Q: The target is gastrokine-1-like, from Passeroidea.

Target sequence: MTINRKWLVASIEQKTNHEYWKTIWNYDTGFMATKVLPERACYLSIMNRTEMPSFDALPQLAADIRNQNRPRPPAKEITFTLVRRTIRDLESYGPDIFSMCRGLSTYVGYEVHEPQFNLGSCLKLDVLQYLALTYCHNENFV

Starting minibinder sequence: MTKEELVKKAEEYFDEAVEELLKSGKDPVLIVQYILEDDDGNVYELIGIADIEDGEVEKELFERN

Computed backbone of the complex, before any changes:
């Protein structure tokens, strides 16, 4: 069906007194990006479609948080190692990722499937109590 | 700030975010999670969901507690 031209982009954000993050998941391109404050950083990566929820499931996953008896930890976790990159073609990630990430320190996240020895500081984002996105800097000198 | 003031600011921020999406003419999904702390140290969590399709908006903002 092509009558409804839904823009398959999801924006999920969390705001506290001290921190802010926003993750954009573009289901059309398969790219995702996560902005974090106060770091003023943007972490660009490829979506793991196997572990991530479908676009159509997102509103219900958010609504399910209303259930007060939900288990605390997310059922799924994706870990990325971050590499600082100057992104010359940021526009190719799409207009919403471009708008969010322009002017920020950009990193590319590479998904990790095994324990790592040289992980530096990590930031763990709890997305909808369904998925943990963990972003770890590499402490190696590079 | 009191809980009522925090909730009102969160509602205004969410409404503003939805208005920006509507002006774009695009049909994304927006989900927000606001972690609010009042002057007494009480923590409140609000969840906002906006699903825009063909200029029609379904939005909800509710407290998880």
């Amino acid at each position: 069906m092509t009558i409804n031209r839904k823009w398959l982009v999801a924006s999920i954000e969390q705001k506290t007194n001290h921190e802010y993050w926003k993750t954009i998941w573009n289901y059309d391109t398969g790219f995702m990006a996560t902005k974090v404050l106060p770091e003023r950083a943007c972490y660009l990566s490829i979506m793991n479609r196997t572990e991530m929820p479908s676009f159509d499931a997102l509103p219900q996953l958010a609504a399910d948080i209303r259930n007060q008896n939900r288990p605390r930890p997310p059922a799924k976790e994706i870990t990325f190692t971050l590499v600082r990159r100057t992104i010359r073609d940021l526009e190719s990630y799409g207009p919403d990722i471009f708008s969010m990430c322009r002017g920020l320190s950009t990193y590319v996240g590479y998904e990790v499937h095994e324990p790592q020895f040289n992980l530096g500081s990590c930031l763990k984002l709890d997305v909808l109590q369904y998925l943990a996105l963990t972003y770890c800097h590499n402490e190696n000198f590079v | 700030m009191t809980k009522e003031e925090l909730v009102k600011k969160a509602e205004e921020y969410f409404d503003e975010a939805v208005e920006e999406l509507l002006k774009s003419g695009k049909d994304p999904v927006l989900i927000v999670q606001y972690i609010l702390e009042d002057d007494d140290g009480n923590v409140y969590e609000l969840i906002g969901i906006a699903d825009i399709e063909d200029g029609e908006v379904e939005k909800e903002l509710f407290e998880r507690n």

A: All structures and binding outcomes here are computed predictions, with no measurements behind them.

Q: The first mutant carries V32L and I49L in the binder. V32 rests against the target's E13, and I49 against its P59, A62 and A63. What happens?

A: The mutant is predicted to bind much more weakly. It has no reliable docked position, so contacts cannot show which leucine is responsible. The starting design remains the template, the best design so far.

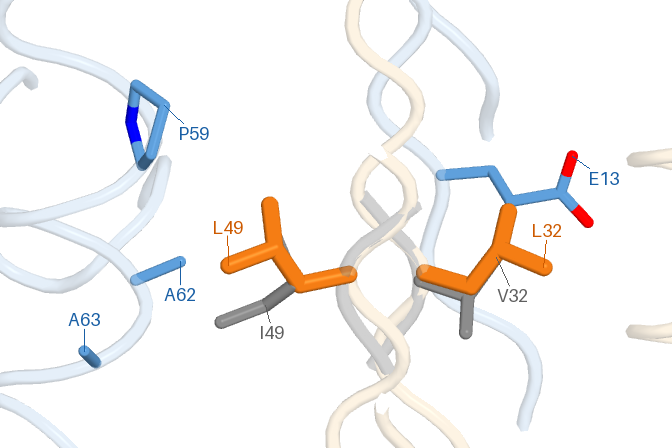
Binder mutations V32L and I49L near target E13, P59, A62 and A63, with old side chains gray, new ones orange and target residues blue. Each close-up shows one of several predicted models, with close polar atoms joined by dashes; the text follows the consensus of the predictions, so the two can differ.

Q: What about P28R with V32K? P28 only grazes the target's W7 and V9, while V32 lies against its E13.

A: Predicted binding is far weaker, again without a trustworthy placement. Two long, charged side chains may disturb the binder's first strand, which pairs with a target strand, but their effects cannot be separated.

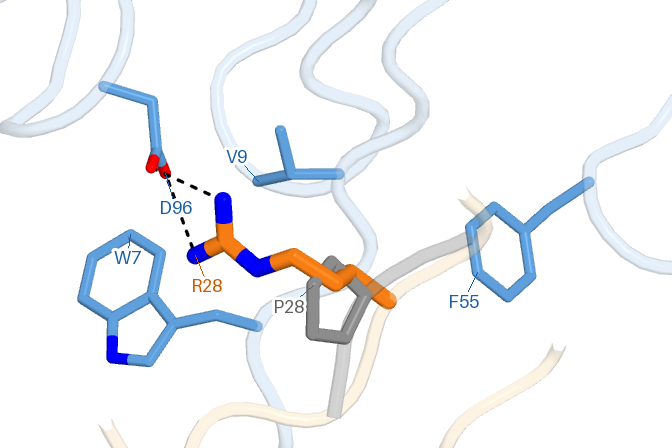
P28R with target W7, V9, F55 and D96.

Q: Next come L21K and P28A. L21, in the binder's helix, has no consistent target contact, and P28 skims the target's W7 and V9.

A: This mutant is predicted to bind more tightly and becomes the template. K21 forms a salt bridge with target D96, A28 brushes target V9 and F55, and binder L30 leaves target S11. The new charge pair is a plausible reason, though removing the proline may also help.

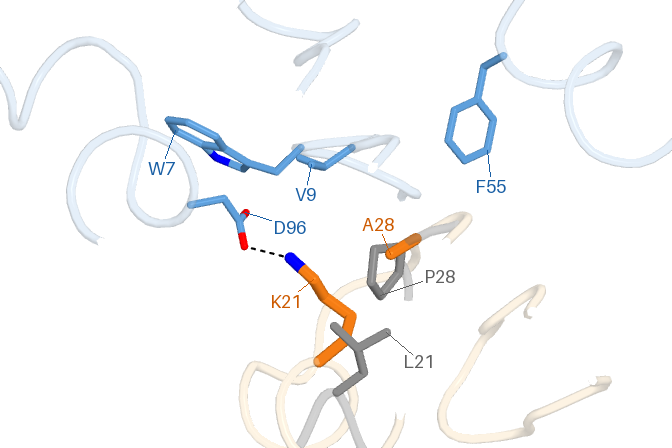
L21K and P28A with target W7, V9, F55 and D96.

Q: How do V32K and I35K fare? V32 touches target E13. I35 touches target Q14 and T16, and its backbone bonds to target K15.

A: The prediction is much weaker binding, even though K32 makes a salt bridge with E13. K35 keeps the backbone bond and T16 but loses Q14. Replacing two strand-favoring hydrophobic residues may cost more than an exposed charge pair returns.

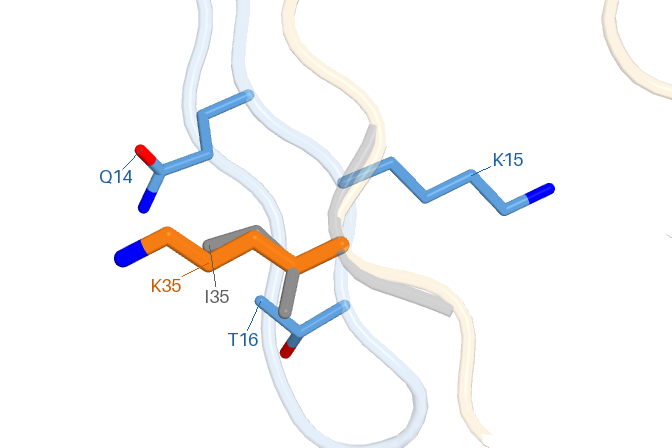
I35K with target Q14, K15 and T16.

Q: E53, in the binder's second strand, leans on target R5 and forms a salt bridge with it. What does E53I do?

A: Predicted binding stays about the same, and the template is kept. I53 still lies against R5 without the salt bridge, suggesting that this charge pair adds little.

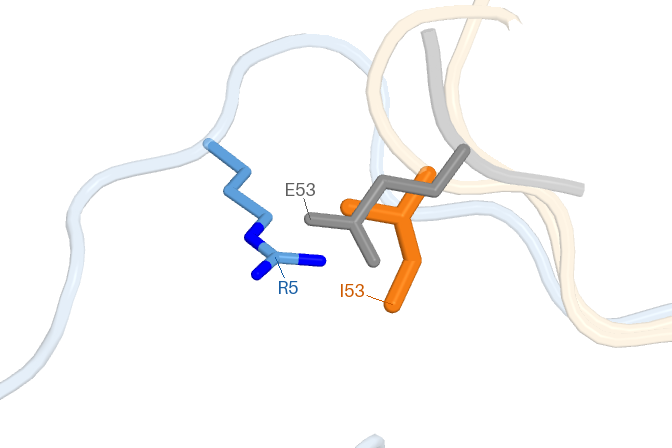
E53I with target R5.

Q: And Q33P? Q33 makes backbone hydrogen bonds with the target's E13 and K15 and sits against its Q14.

A: The mutant is expected to bind far more weakly, and no dependable complex emerges. Proline lacks the amide hydrogen needed for strand pairing and restricts the backbone, so it probably breaks the sheet shared by the two proteins.

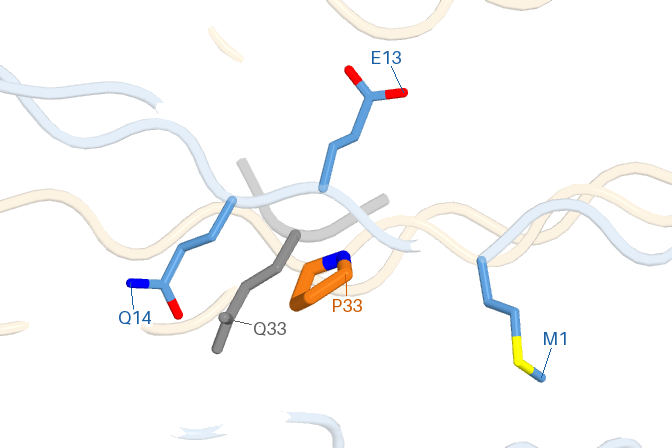
Q33P with target M1, E13 and Q14.

Q: Binder loop residue D27 makes only glancing contact with target R5, W7, L8 and V9 in this template. Does D27E matter?

A: There is essentially no change in predicted binding, so D27 stays. The longer glutamate settles against target L8, apparently to little benefit.

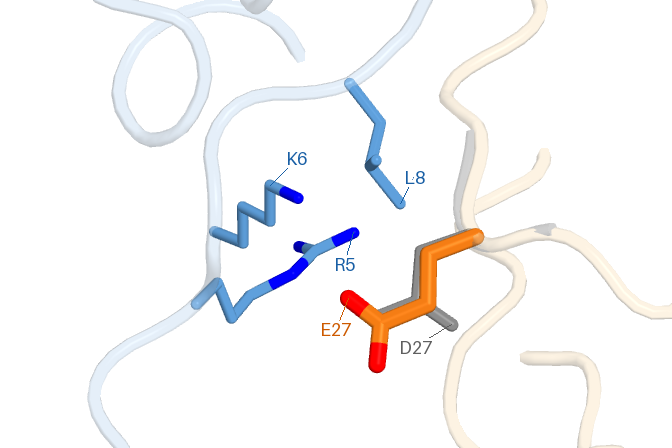
D27E with target R5, K6 and L8.

Q: Consider Y13M with I31T. The binder's Y13 touches target K15. I31 bonds through its backbone to target S11 and E13, and nestles among target I12, L58, A62 and L128.

A: Much weaker binding is predicted. M13 has no stable contact, and T31 keeps the backbone bonds but loses L58 and A62. New contacts elsewhere, including a salt bridge from binder K26 to target D96, do not compensate. A smaller, polar threonine probably suits that hydrophobic patch poorly, although the lost tyrosine may share the blame.

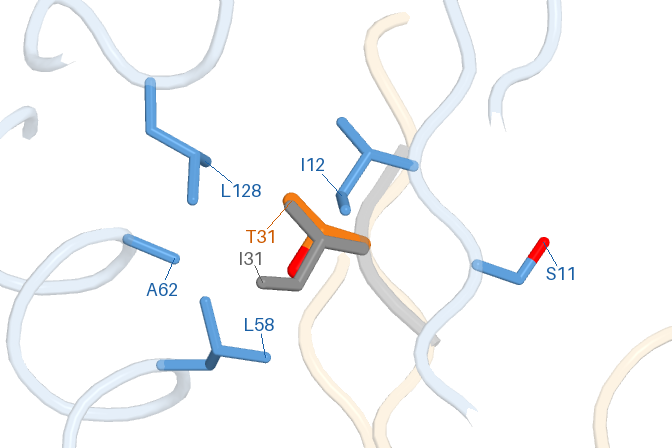
I31T with target S11, I12, L58, A62 and L128.

Q: What of Q33I, where the glutamine pairs with target E13 and K15 and touches target Q14?

A: It is predicted to bind more tightly, and I33 joins the template. The contacts are the same, so they do not explain the gain. Isoleucine branches at its beta carbon and favors extended backbones, so it may steady the pairing that proline appears to disrupt.

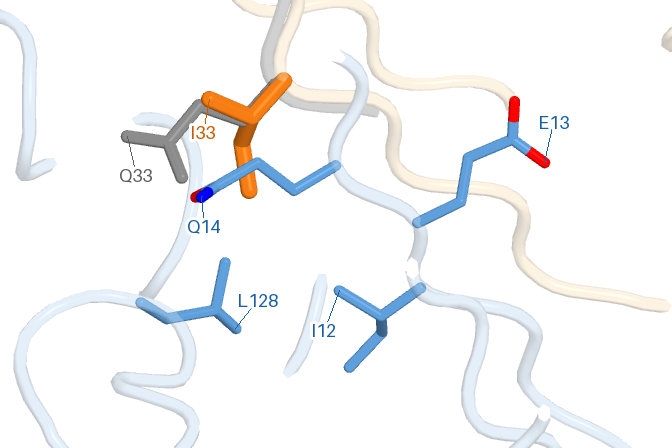
Q33I with target I12, E13, Q14 and L128.

Q: On this template, what do V32L and I49L do? V32 still meets target E13, and I49 covers target P59, A62 and A63.

A: The pair is predicted to bind more weakly, though this time the binder docks. L32 keeps E13, and binder Y13 and Y34 gain contacts with target E13 and K15, respectively. However, both L49 and binder F62 lose target A63, which may outweigh those additions.

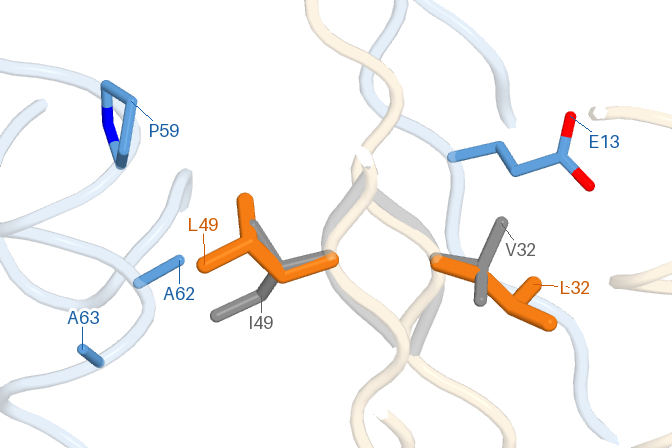
V32L and I49L with target E13, P59, A62 and A63.

Q: And I49L alone, replacing the isoleucine over target P59, A62 and A63?

A: Predicted binding is again weaker, so I49 stays. L49 and binder F62 lose A63 as before, while binder Y13 and Y34 pick up target K15. Leucine has isoleucine's size but branches farther out, and seems to fit this helix face less well.

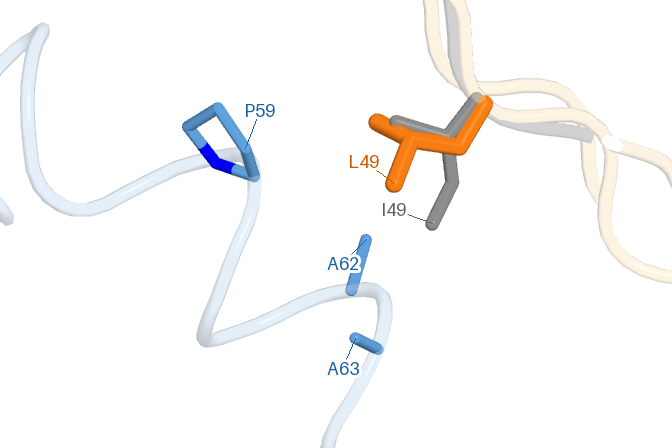
I49L with target P59, A62 and A63.

Q: Now A10V accompanies V32L. A10, in the binder's helix, has no lasting target contact, and V32 touches target E13.

A: Tighter binding is predicted, and both mutations enter the template. V10 stays clear of the target and L32 keeps E13. Binder Y13 now rests on E13, binder Y34 hydrogen-bonds to it, and binder D27 forms a salt bridge with target K6. Binder I35 and F62 lose target Q14 and A63, respectively. The mutations may adjust how the binder's helix sits on its sheet, but neither can be credited alone.

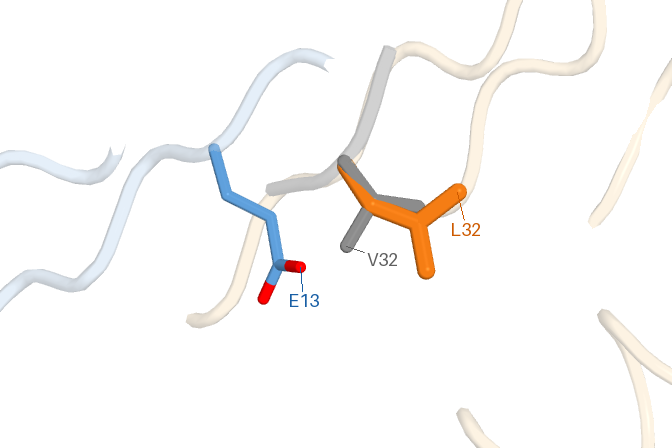
V32L with target E13.

Q: How about V29F with I33Q? V29 pairs with target V9 and S11 and touches target F55 and P59. I33 pairs with target E13 and K15 and touches target Q14.

A: The mutant is predicted to bind more weakly. Backbone bonds survive, but Q33 loses Q14. F29 adds target L58 and A62, while binder I31 loses those same residues and binder I49 loses P59. The ring may displace its neighbors, and the reversion also undoes an earlier gain.

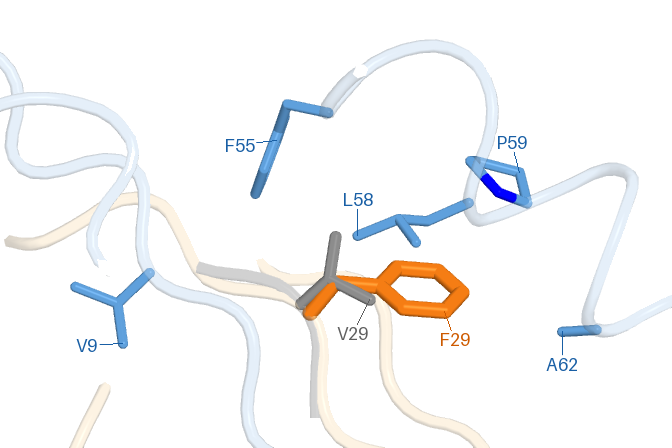
V29F with target V9, F55, L58, P59 and A62.

Q: Take V29D with I49L. V29 pairs with target V9 and S11 beside target F55 and P59, and I49 spans target P59, A62 and A63.

A: Predicted binding weakens, and the binder docks differently. D29 now pairs with target W7 and V9, touches target L8 and F55, and forms a salt bridge with target K6. L49 retains only P59. A charge probably sits poorly at valine's hydrophobic site, but I49L is already unfavorable alone.

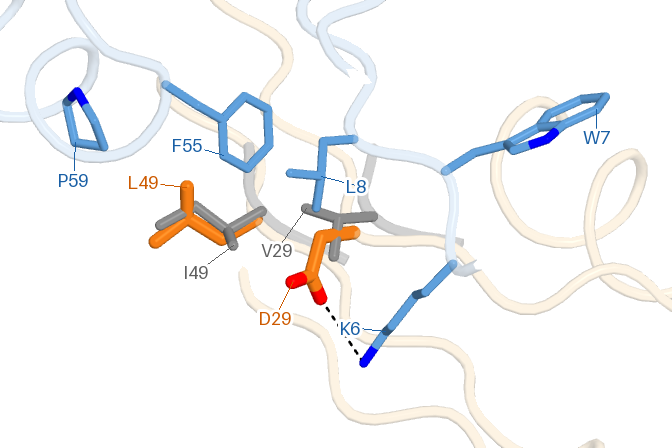
V29D and I49L with target K6, W7, L8, F55 and P59, the old binder overlaid on the new pose.

Q: What does V29F do by itself, in place of the valine against target F55 and P59?

A: It too is expected to bind more weakly. F29 again takes over target L58 and A62 from binder I31. Binder D27 swaps its salt bridge from target K6 to R5, which also pairs with binder E53. The ring touches more residues, but apparently by crowding out a better fit.

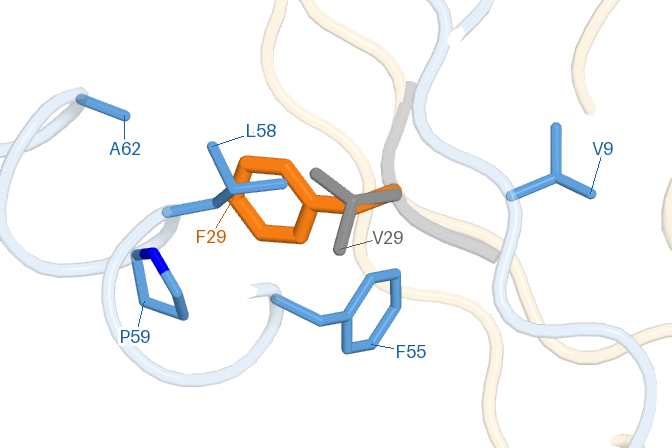
V29F with target V9, F55, L58, P59 and A62.

Q: What follows from K26T and E37K? Loop residue K26 lies against target W7, and E37 hydrogen-bonds to target N17.

A: Binding is predicted to be about unchanged, so neither is adopted. T26 touches target W7 and V9, and binder D27 gains backbone bonds to both, while K37 hardly reaches N17. Either these edge contacts matter little or the changes cancel.

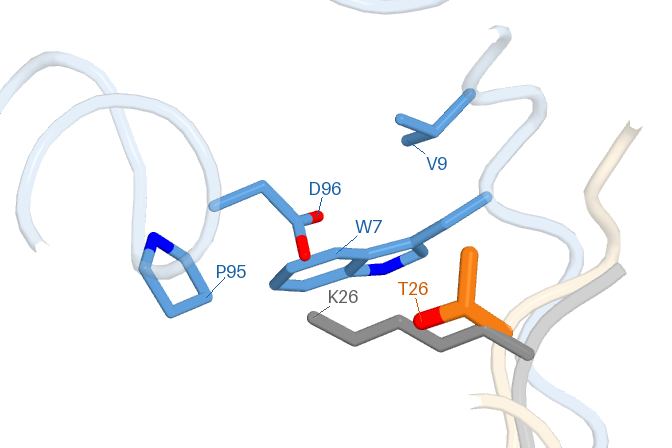
K26T with target W7, V9, P95 and D96.

Q: And A28I with D54S? A28 lightly touches target V9 and F55, and loop residue D54 has a salt bridge with target K6.

A: The mutant is predicted to bind far more weakly, with no credible docking arrangement. Isoleucine may be too bulky at 28, and serine cannot form the salt bridge, but the cause remains unresolved.

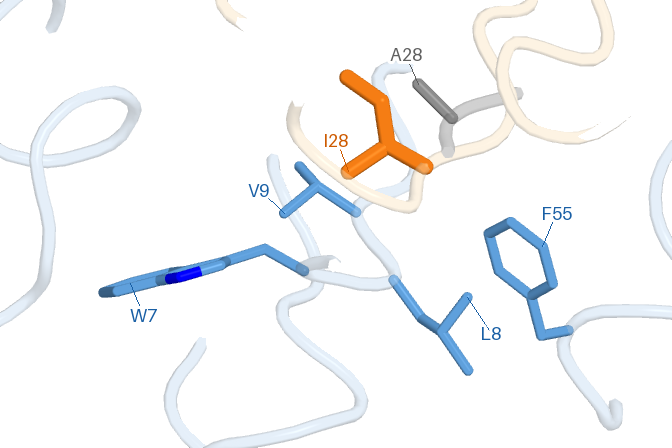
A28I with target W7, L8, V9 and F55, the variant overlaid on the earlier design's pose.

Q: What about I31M with E37R? I31 pairs with target S11 and E13 amid target I12, L58, A62 and L128, and E37 bonds to target N17.

A: Predicted binding falls sharply. M31 keeps the same partners, R37 scarcely touches N17, and binder D27 and I49 lose target K6 and P59, respectively. Flexible methionine may hold the patch less firmly than isoleucine, though arginine could contribute.

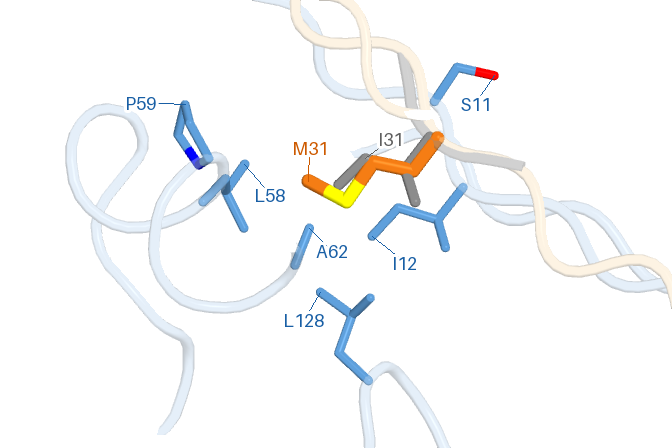
I31M with target S11, I12, L58, P59, A62 and L128.

Q: Which design is best overall?

A: The template carrying A10V, L21K, P28A, V32L and Q33I. It has a confidently modelled interface and is predicted to bind much more tightly than the start.

Final sequence: MTKEELVKKVEEYFDEAVEEKLKSGKDAVLILIYILEDDDGNVYELIGIADIEDGEVEKELFERN

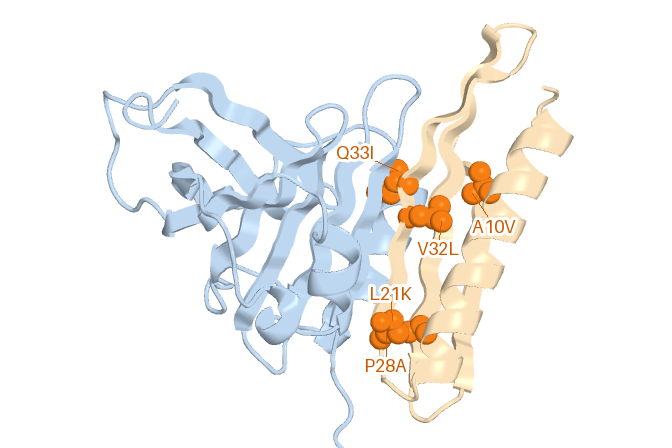
The final complex, with the target pale blue, the binder pale orange and side chains that differ from the start as orange spheres.

Q: What does this target want from a binder?

A: The predictions favor a strand whose positions 29, 31, 33 and 35 pair with the target backbone from V9 to K15 and carry beta-branched hydrophobic side chains. Binder V29, I31 and I49 cover the target's helical face from F55 to A63, with I47 against target I65.

Around this core, the best design has K21, D27, D54 and E60 pairing with target D96, K6 and R66, two tyrosines and L32 around target E13, and a small residue at 28.

The predictions argue against proline at 33, phenylalanine at 29 and leucine at 49. Less certainly, since they appear only in double mutants, they disfavor charges at 29, 32 and 35, bulk at 28, and threonine or methionine at 31. An extra contact or salt bridge does not ensure tighter predicted binding.